A surface crowded with lysines and arginines poses a particular chemical problem: its side chains are charged, flexible and well hydrated, and a binder has to make up for the water it displaces. This site, on a bacterial plasmid stabilization system protein, combines such a surface with an aromatic stretch at the C-terminus. The binder is a 123-residue nanobody. All structures and binding outcomes here are computational predictions, not measurements.

Target sequence: MIVEFRKSFEKDLSKIKDETILQRIQKVIEEVENAENIGELSNIKKLKTDGDYYRIRVGDYRIGLKISDNIFVFIRALPRKDIYRYFP

Starting nanobody: QVQLVESGGGLVQPGGSLRLSCAASGFTISDYLMTWVRQAPGKGPEWIATIYPRGNTAYDDSTKGRFTISRDNAKNTLYLQMTSLKPEDTALYYCAKVEDEDPDDPLAEIEYRGPGTQVTVSS

Computed backbone of the complex, before any changes:
């Protein structure tokens, strides 16, 4: 799968100090890149609101992303208590 | 102290309209997923609609197009506008504060709910 990163995602990552969470997020990105379809991904769910918005659970963090033209666009990486204030 | 208090229910004829209100205190509703749920006698709870902090909405298919979730952040109040009401809409309606989202089970992450307001659709 083709992946893209918004600047907001990169900024969110730069604020994470927990290396274990960063390594897990990196592994999730690799899993998305290597997957042939969304069904191969664990802990991903589509949001019920309009749009092709998804979230991936990484411990206490949530990754917000959108699928557009077969491209996975990583938008946010925030604690679960914060993600829905800024995503979708 | 968190409180949710629903109002605006009552007896209405089929085809009628009703607006439910949910007054919240002890937290800011625009910071959380807020949800309407209904429960008819002898049935399990049924998710109706959710509003996200940024204003996106989601609806159950059975009421989509007839029911509209909204809020007034200045009044810290959630609303459900109901139109084209049917006898099948008869239920206890309550609002809920939701901490996280589970798209496969929207009811699973309810942190707090109100006592509800009764809606009865009958000729």
């Amino acid at each position: 799968m083709i992946v893209e990163f918004r600047k907001s995602f990169e900024k969110d990552l730069s604020k994470i100090k927990d290396e274990t969470i960063l390594q897990r997020i990196q592994k999730v990105i690799e899993e998305v890149e290597n997957a042939e379809n969304i069904g191969e991904l664990s802990n991903i769910k589509k949001l019920k609101t309009d749009g092709d918005y998804y979230r991936i659970r990484v411990g206490d963090y949530r990754i917000g992303l959108k699928i557009s033209d077969n491209i996975f666009v990583f938008i946010r990486a925030l604690p679960r208590k914060d993600i829905y204030r800024y995503f979708p | 102290q968190v409180q949710l208090v629903e109002s605006g229910g009552g007896l209405v004829q089929p085809g009628g309209s009703l607006r439910l209100s949910c007054a919240a205190s002890g937290f800011t509703i625009s910071d959380y997923l807020m949800t309407w749920v209904r429960q008819a006698p002898g049935k399990g709870p049924e998710w109706i609609a959710t509003i996200y902090p940024r204003g996106n909405t989601a609806y159950d298919d059975s009421t989509k197009g007839r029911f509209t979730i909204s809020r007034d952040n200045a009044k810290n109040t959630l609303y459900l506008q109901m139109t084209s009401l049917k006898p099948e809409d008869t239920a206890l309606y309550y609002c809920a504060k939701v901490e996280d989202e589970d798209p496969d089970d929207p009811l699973a992450e309810i942190e707090y709910r109100g006592p509800g307001t009764q809606v009865t659709v009958s000729s």

At the start, the nanobody's acidic CDR3 loop forms salt bridges with target Lys45, Arg62 and Arg80. Its CDR2 loop lies against target Lys48, Thr49 and the stretch from Tyr84 to Pro88. This design is the first lead, and each mutant is made from whichever lead is current.

## Mutant 1: positions 33, 52 and 100

Adding Leu33 to Ile, Tyr52 to Glu and Asp100 to Ser to the binder should make predicted binding much weaker. In the current lead, Tyr52 rests against target Thr49, Tyr84 and Pro88, and Asp100 pairs with target Arg62. The mutant gives up both that ring and that charge, but it cannot be placed reliably on the target, and no single mutation can be blamed.

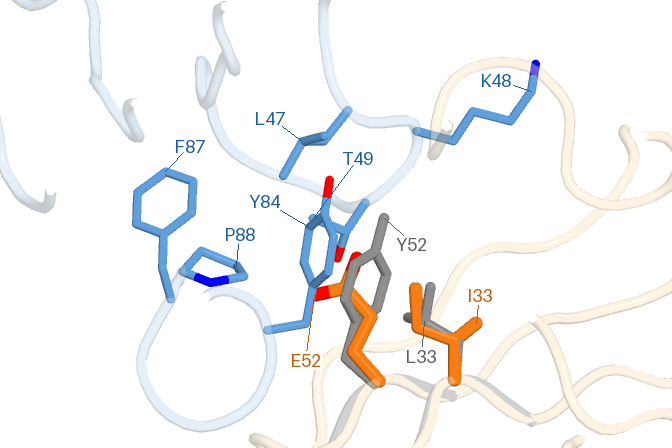
Tyr52 to Glu and Leu33 to Ile overlaid on the earlier pose, with old side chains gray, new ones orange, and target residues including Thr49, Tyr84 and Pro88 blue. Each close-up shows one of several predicted models, with close polar atoms joined by dashes; some don't hold up in repeat predictions, and the text doesn't count them.

## Mutant 2: positions 54, 101 and 103

If Arg54 to Leu, Glu101 to Met and Pro103 to Ser are tested together, they are predicted to come out far ahead of the current lead. Binder Arg54 lies along target Arg85, Tyr86 and Phe87 and hydrogen bonds to the Pro88 backbone, whereas leucine keeps only Tyr86. Binder Met101 gives up a backbone hydrogen bond to target Arg55. Binder Ser103 trades proline's contacts with target Lys45 through Lys48 for a backbone hydrogen bond to Lys45.

Nearby, binder Asp100 gains target Arg80 and Tyr84. Removing a positive charge from beside a basic surface may help, as may a resettled CDR3. All three mutations are carried forward.

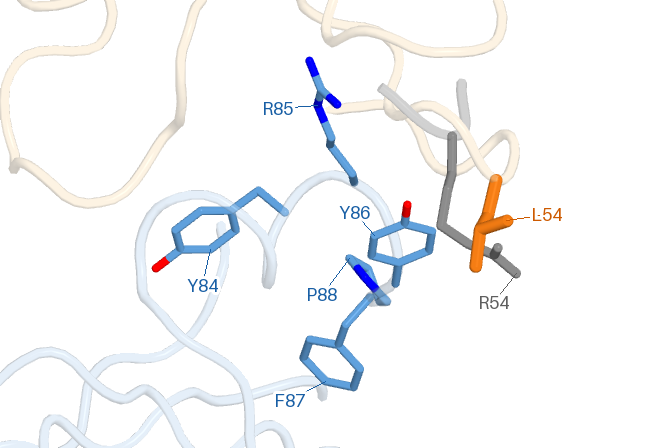
Arg54 to Leu beside target Arg85, Tyr86, Phe87 and Pro88.

## Mutant 3: position 56

Should Asn56 to Ser be adopted, the target is expected to be held more tightly. Asparagine touches target Thr49 and Pro88, while serine touches only Thr49, and binder Pro106 now meets target Lys48. The smaller side chain may let the nanobody seat more comfortably. Ser56 joins the current lead.

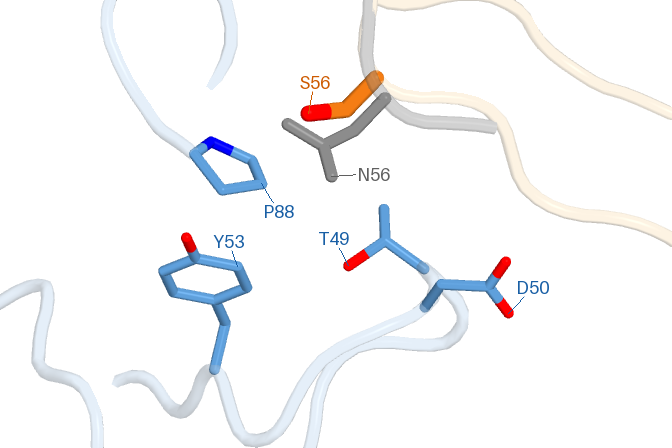
Asn56 to Ser near target Thr49, Asp50, Tyr53 and Pro88.

## Mutant 4: position 100

Against the current lead, the Asp100 to Tyr mutant loses heavily on predicted affinity. Aspartate forms a salt bridge with target Arg80 and sits against Tyr84. Tyrosine still reaches Arg80 but has no charge to offer it, and binder Asp102 loses its bridge to target Arg57. New CDR2 contacts with target Lys48 and Tyr84 apparently cannot repay the lost charge pairing.

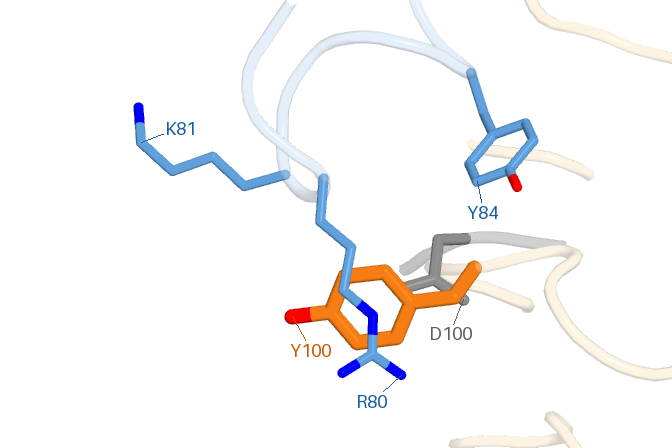
Asp100 to Tyr with target Arg80, Lys81 and Tyr84.

## Mutant 5: position 101

Carrying Met101 to Glu, the binder is predicted to bind far worse than the current lead. Methionine only grazes target Lys45, Lys48 and Tyr84. Glutamate looks more engaged, with a backbone hydrogen bond to Lys45 and packing against Tyr84, but neighbouring binder Asp102 loses those same interactions and its packing against target Arg80. This reversion isolates Met101 as useful in the current lead, perhaps through how it positions its neighbour.

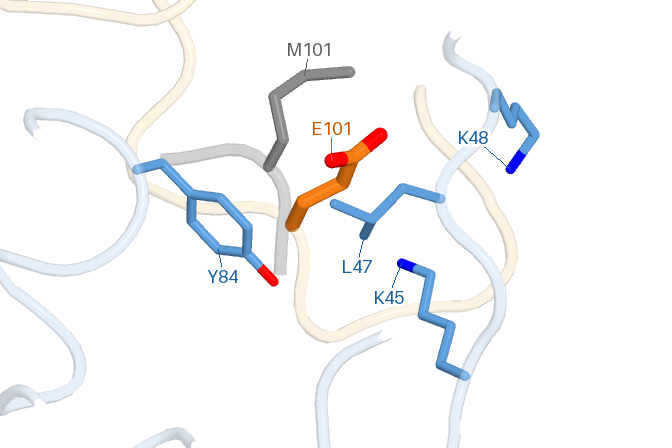
Met101 to Glu among target Lys45, Leu47, Lys48 and Tyr84.

## Mutant 6: position 52

Here the binder carries Tyr52 to Phe, and it underperforms the current lead in modelled binding. Both rings contact target Thr49, Tyr84 and Pro88, although binder Pro106 slips off target Lys48. The hydroxyl seems to contribute something, but the contacts do not show what.

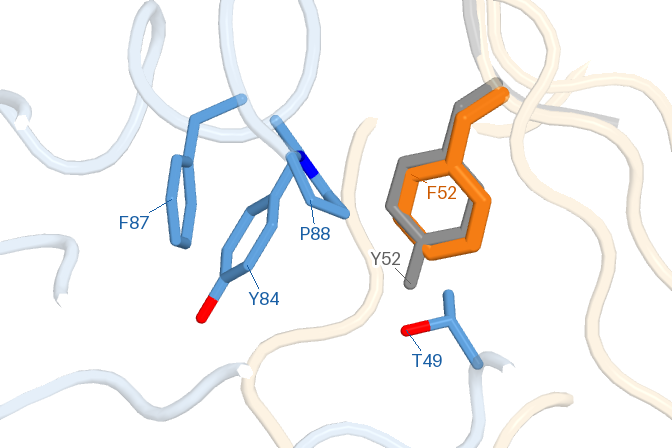
Tyr52 to Phe with target Thr49, Tyr84, Phe87 and Pro88.

## Mutant 7: position 100

Adding Asp100 to Leu should make computed binding much weaker. Leucine lies against target Arg80 where aspartate forms a salt bridge, and binder Asp102 loses its own hold on that arginine. Since aliphatic and aromatic replacements both fare badly, the likely requirement here is the carboxylate.

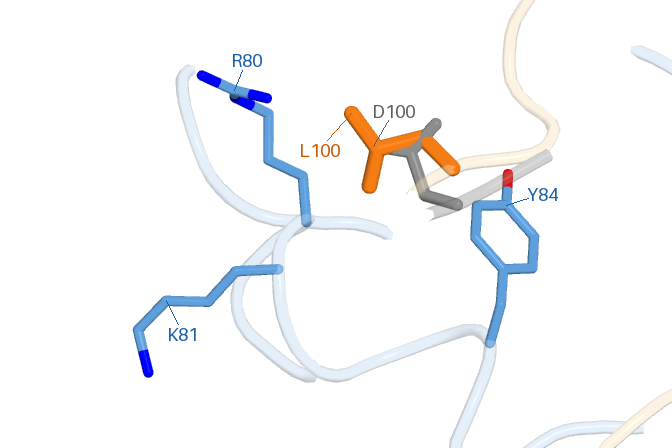
Asp100 to Leu beside target Arg80, Lys81 and Tyr84.

## Mutant 8: positions 53, 56 and 106

If Pro53 to Tyr, Ser56 to Trp and Pro106 to Glu are tested together, they are expected to finish far behind the current lead. The original residues touch target Arg85, Thr49 and Lys48, respectively, and no dependable arrangement emerges for the mutant. Extra bulk in CDR2 and the loss of loop-stiffening prolines are both plausible causes.

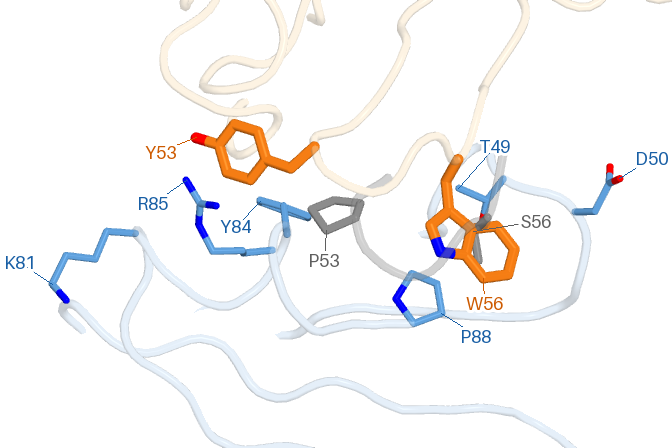
Ser56 to Trp and Pro53 to Tyr near target Thr49, Tyr84, Arg85 and Pro88.

## Mutant 9: position 101

Should Met101 to Pro be adopted, the target is predicted to be held more weakly. Proline presses on target Tyr84, which methionine merely brushes. However, binder Asp100 loses that tyrosine, binder Pro106 leaves target Lys48, and binder Glu109 loses its salt bridge to target Arg80. As with glutamate, closer contact here seems to come at the expense of the surrounding loop.

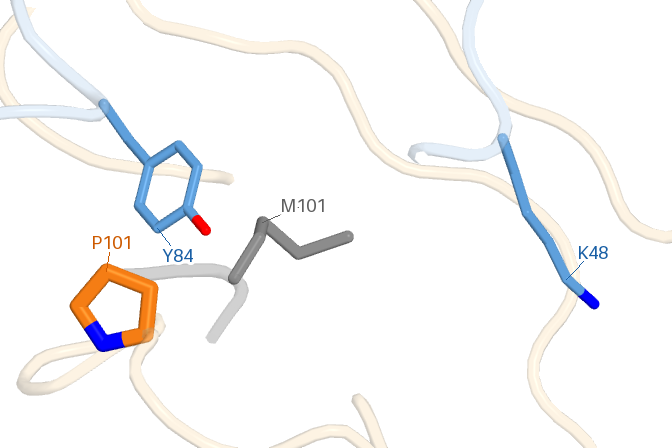
Met101 to Pro with target Lys48 and Tyr84.

## Mutant 10: position 102

Against the current lead, the Asp102 to Pro mutant loses by a wide margin on computed affinity. This aspartate forms salt bridges with target Arg55, Arg57, Arg62 and Arg80, a hydrogen bond to Tyr84 and a backbone hydrogen bond to Lys45. Proline, with neither a charge nor a backbone NH, simply rests on Lys45. The nanobody shifts, gaining a bridge from its Asp31 to target Arg85 and losing one from its Lys64 to target Asp50. The arginine cluster appears to depend on Asp102 as its counter-charge.

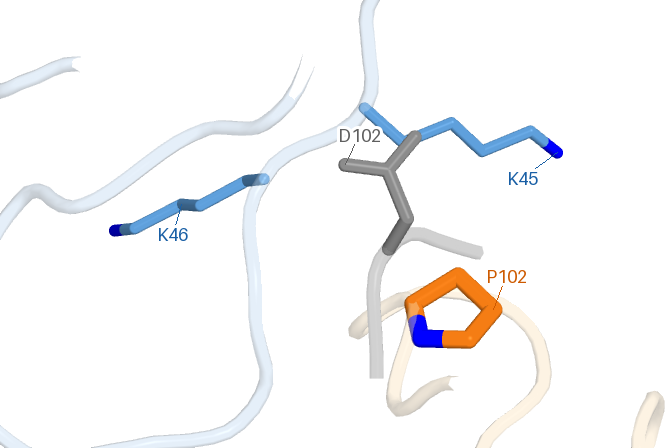
Asp102 to Pro near target Lys45 and Lys46, with the old binder overlaid on the new pose.

## Mutant 11: positions 56, 57 and 101

Carrying Ser56 to Trp, Thr57 to Asn and Met101 to Ile, the binder is expected to bind much worse than the current lead. Tryptophan keeps target Thr49, adds target Tyr53 and Pro88, and hydrogen bonds to the Pro88 backbone. The other two positions remain marginal contacts. Meanwhile, binder Lys64 loses target Asp50, and binder Asp102 loses its backbone bond to target Lys45 and its packing against Arg80. These losses may outweigh the local gain.

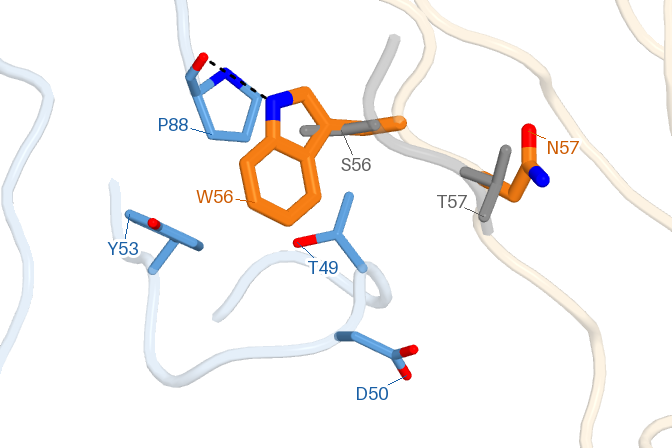
Ser56 to Trp and Thr57 to Asn beside target Thr49, Asp50, Tyr53 and Pro88.

## Mutant 12: positions 32, 52 and 102

This binder carries Tyr32 to Asp, Tyr52 to Phe and Asp102 to Trp, and it falls far short of the current lead in predicted binding. Its placement is too uncertain to assign contacts. It lacks the Tyr32 ring that meets target Arg85, and Phe52 is already unfavorable alone. Taking the acid away from the target's arginine cluster is a strong suspect, though not isolated here.

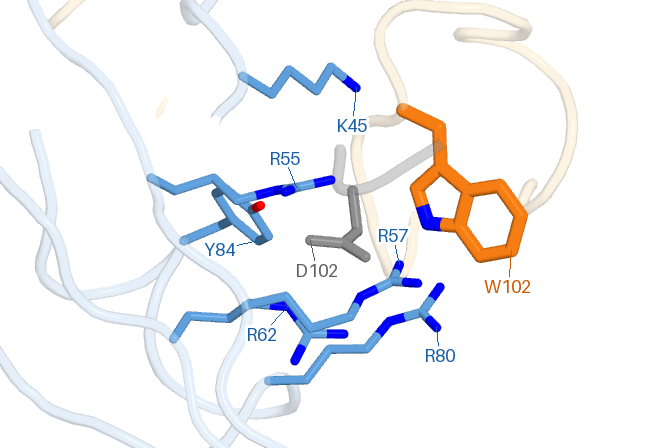
Asp102 to Trp overlaid on the earlier pose, among target Arg55, Arg57, Arg62 and Arg80.

## Mutant 13: positions 52, 56 and 58

Adding Tyr52 to Arg, Ser56 to Asp and Ala58 to Val should weaken modelled binding greatly. All three original residues touch target Thr49, and the alanine also meets target Lys48. The mutant finds no convincing binding mode, possibly because so much changes in size and charge around one target loop.

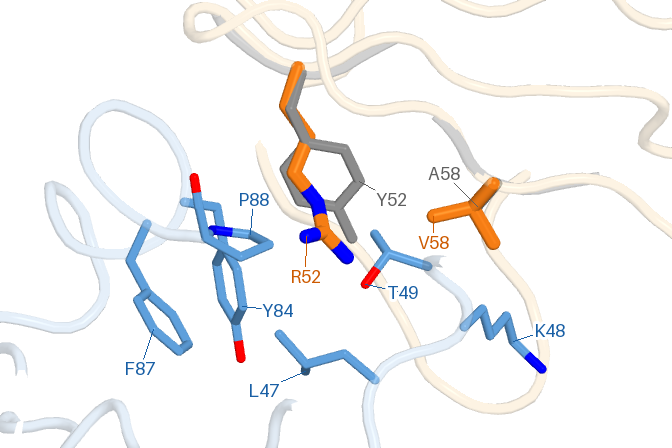
Tyr52 to Arg and Ala58 to Val overlaid on the earlier pose, near target Lys48, Thr49, Tyr84 and Pro88.

## Mutant 14: positions 32, 56 and 101

If Tyr32 to Ser, Ser56 to Phe and Met101 to Pro are tested together, they are predicted to trail the current lead badly. Binder Ser32 no longer reaches target Arg85, Phe56 adds target Tyr53 and Pro88, and Pro101 settles on target Tyr84. Binder Asp100 and Asp102 lose some packing, and the bridge from binder Lys64 to target Asp50 disappears. The resemblance to mutant 11 hints that a large ring at binder position 56 disturbs the seating, although Pro101 carries its own cost.

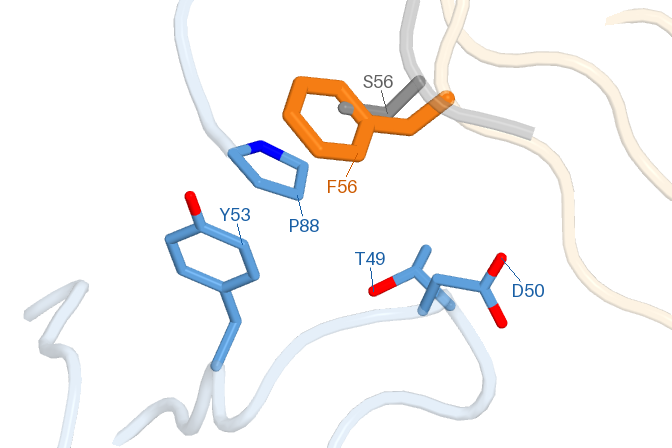
Ser56 to Phe with target Thr49, Asp50, Tyr53 and Pro88.

## Mutant 15: position 54

Should Leu54 to Val be adopted, the modelled hold on the target will be weaker. Both side chains meet target Tyr86, but binder Ser56 loses target Thr49. The shorter, beta-branched valine may cover the ring less well or nudge CDR2 out of place.

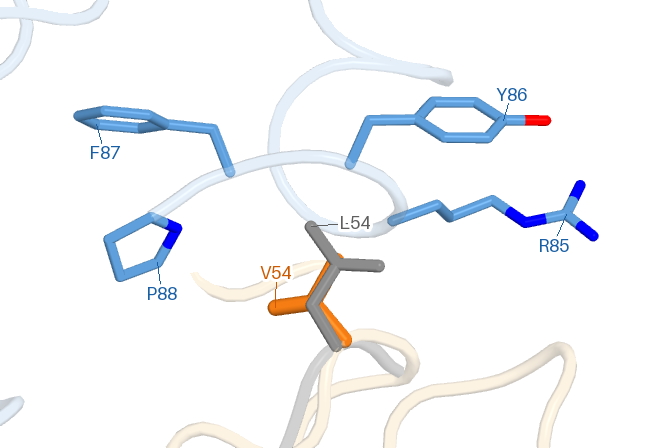
Leu54 to Val beside target Arg85, Tyr86, Phe87 and Pro88.

## Mutant 16: positions 52, 54 and 100

Against the current lead, the mutant with Tyr52 to Thr, Leu54 to Asp and Asp100 to Arg loses severely on expected affinity. No trustworthy complex results, so any explanation rests on the old contacts. The mutations remove the ring beside target Tyr84, put a charge in place of hydrophobic packing on target Tyr86, and turn a partner of target Arg80 into a like charge. Any of these could hurt.

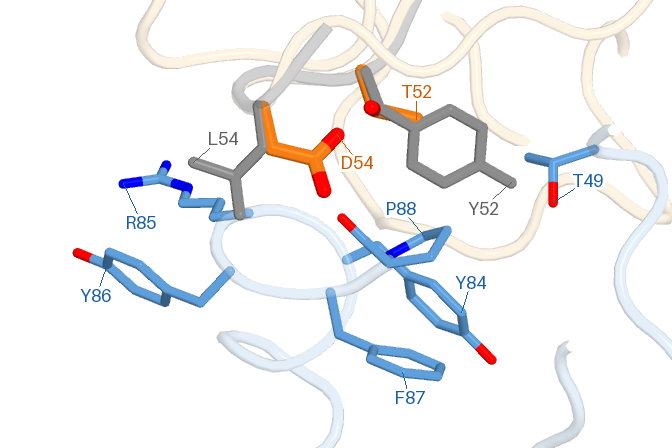
Tyr52 to Thr and Leu54 to Asp overlaid on the earlier pose, near target Thr49, Tyr84, Tyr86 and Pro88.

## Mutant 17: position 52

Carrying Tyr52 to Arg alone, the binder is predicted to bind far worse than the current lead. Tyrosine fits among target Thr49, Tyr84 and Pro88, while with arginine the nanobody has no well-defined position. A flexible cation is probably a poor substitute for a ring on this basic target. This mutation could by itself account for mutant 13.

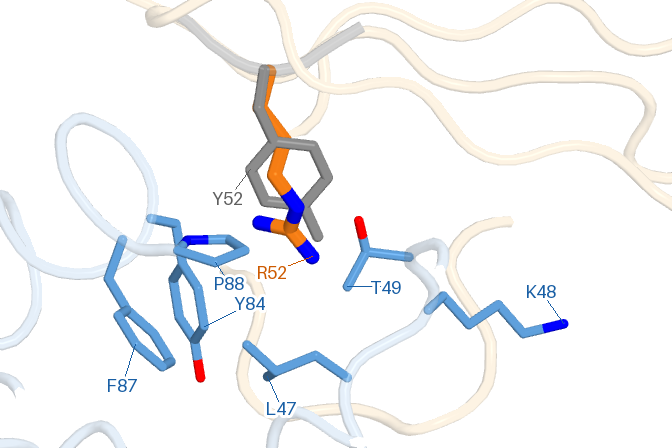
Tyr52 to Arg with target Lys48, Thr49, Tyr84 and Pro88.

## Mutant 18: positions 53, 102 and 103

With Pro53 to Leu, Asp102 to Asn and Ser103 to Arg, the binder greatly underperforms the current lead in computed binding. In the lead, these positions engage target Arg85, the arginine cluster and Lys45, respectively, but the mutant's contacts cannot be read with confidence. Asparagine keeps aspartate's shape without its charge, and arginine adds a positive charge next door, so an electrostatic mismatch is plausible.

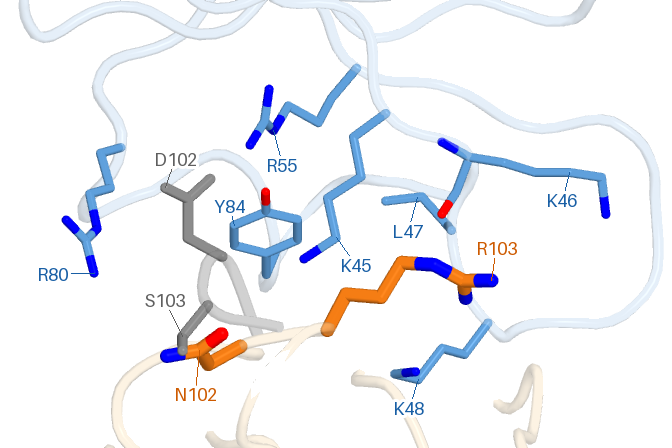
Asp102 to Asn and Ser103 to Arg overlaid on the earlier pose, near target Lys45, Arg55, Arg80 and Tyr84.

## Mutant 19: positions 53, 100 and 106

Adding Pro53 to Tyr, Asp100 to Tyr and Pro106 to Tyr should make predicted binding far weaker. On the binder, Tyr53 keeps target Arg85, Tyr106 only skims target Lys48, and Tyr100 leans on target Lys81 instead of pairing with Arg80. Binder Asp104 takes over target Arg55 from binder Asp102, which also loses its hydrogen bonds to target Lys45 and Tyr84. The result fits the large cost of Tyr100 alone.

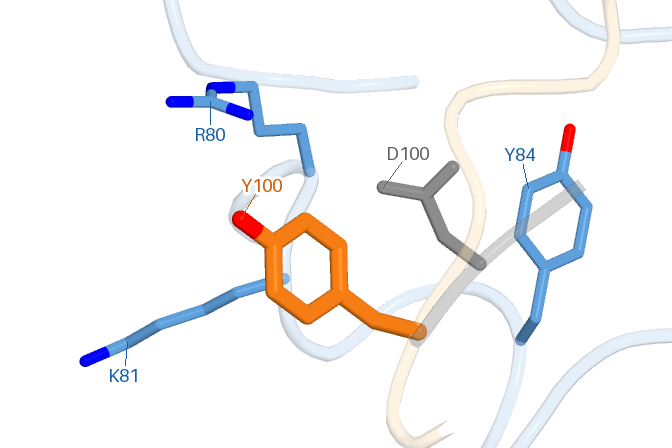
Asp100 to Tyr near target Arg80, Lys81 and Tyr84.

## What this target wants

The best design overall is mutant 3, which carries Arg54 to Leu, Asn56 to Ser, Glu101 to Met and Pro103 to Ser. It is predicted to bind far better than the start, with moderate confidence in the modelled interface.

Final nanobody: QVQLVESGGGLVQPGGSLRLSCAASGFTISDYLMTWVRQAPGKGPEWIATIYPLGSTAYDDSTKGRFTISRDNAKNTLYLQMTSLKPEDTALYYCAKVEDMDSDDPLAEIEYRGPGTQVTVSS

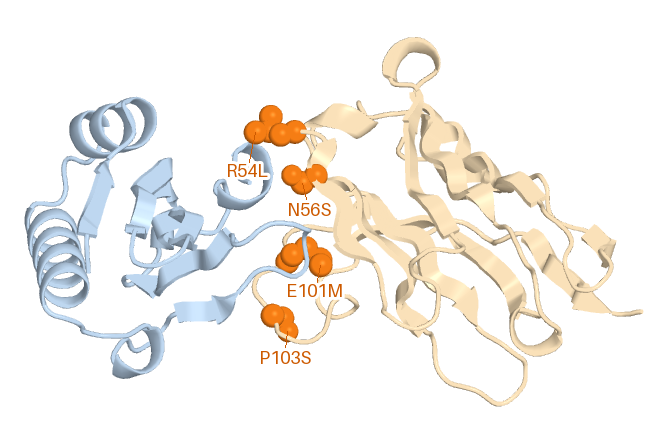
The final complex, with the target pale blue, the binder pale orange and the side chains that differ from the start as orange spheres.

The predictions favor precisely placed acids in the binder's CDR3. Asp102 engages target Arg55, Arg57, Arg62 and Arg80, and Asp100 also pairs with target Arg80. Binder Asp104, Glu109 and Lys64 add further salt bridges, though their importance is untested. More negative charge is not automatically better: binder position 101 prefers a lightly touching methionine to glutamate, and also to proline.

In CDR2, the predictions favor an aromatic ring at position 52 against target Thr49, Tyr84 and Pro88, with tyrosine ahead of phenylalanine. They also favor leucine over valine at 54 against target Tyr86, and a small serine at 56. They argue against replacing binder Asp100 or Asp102, against arginine at 52 and, less certainly because the evidence comes from combined mutations, against bulky rings at 53 and 56. A new local contact is generally disfavored when it comes with a loss of contacts at the CDR3 aspartates.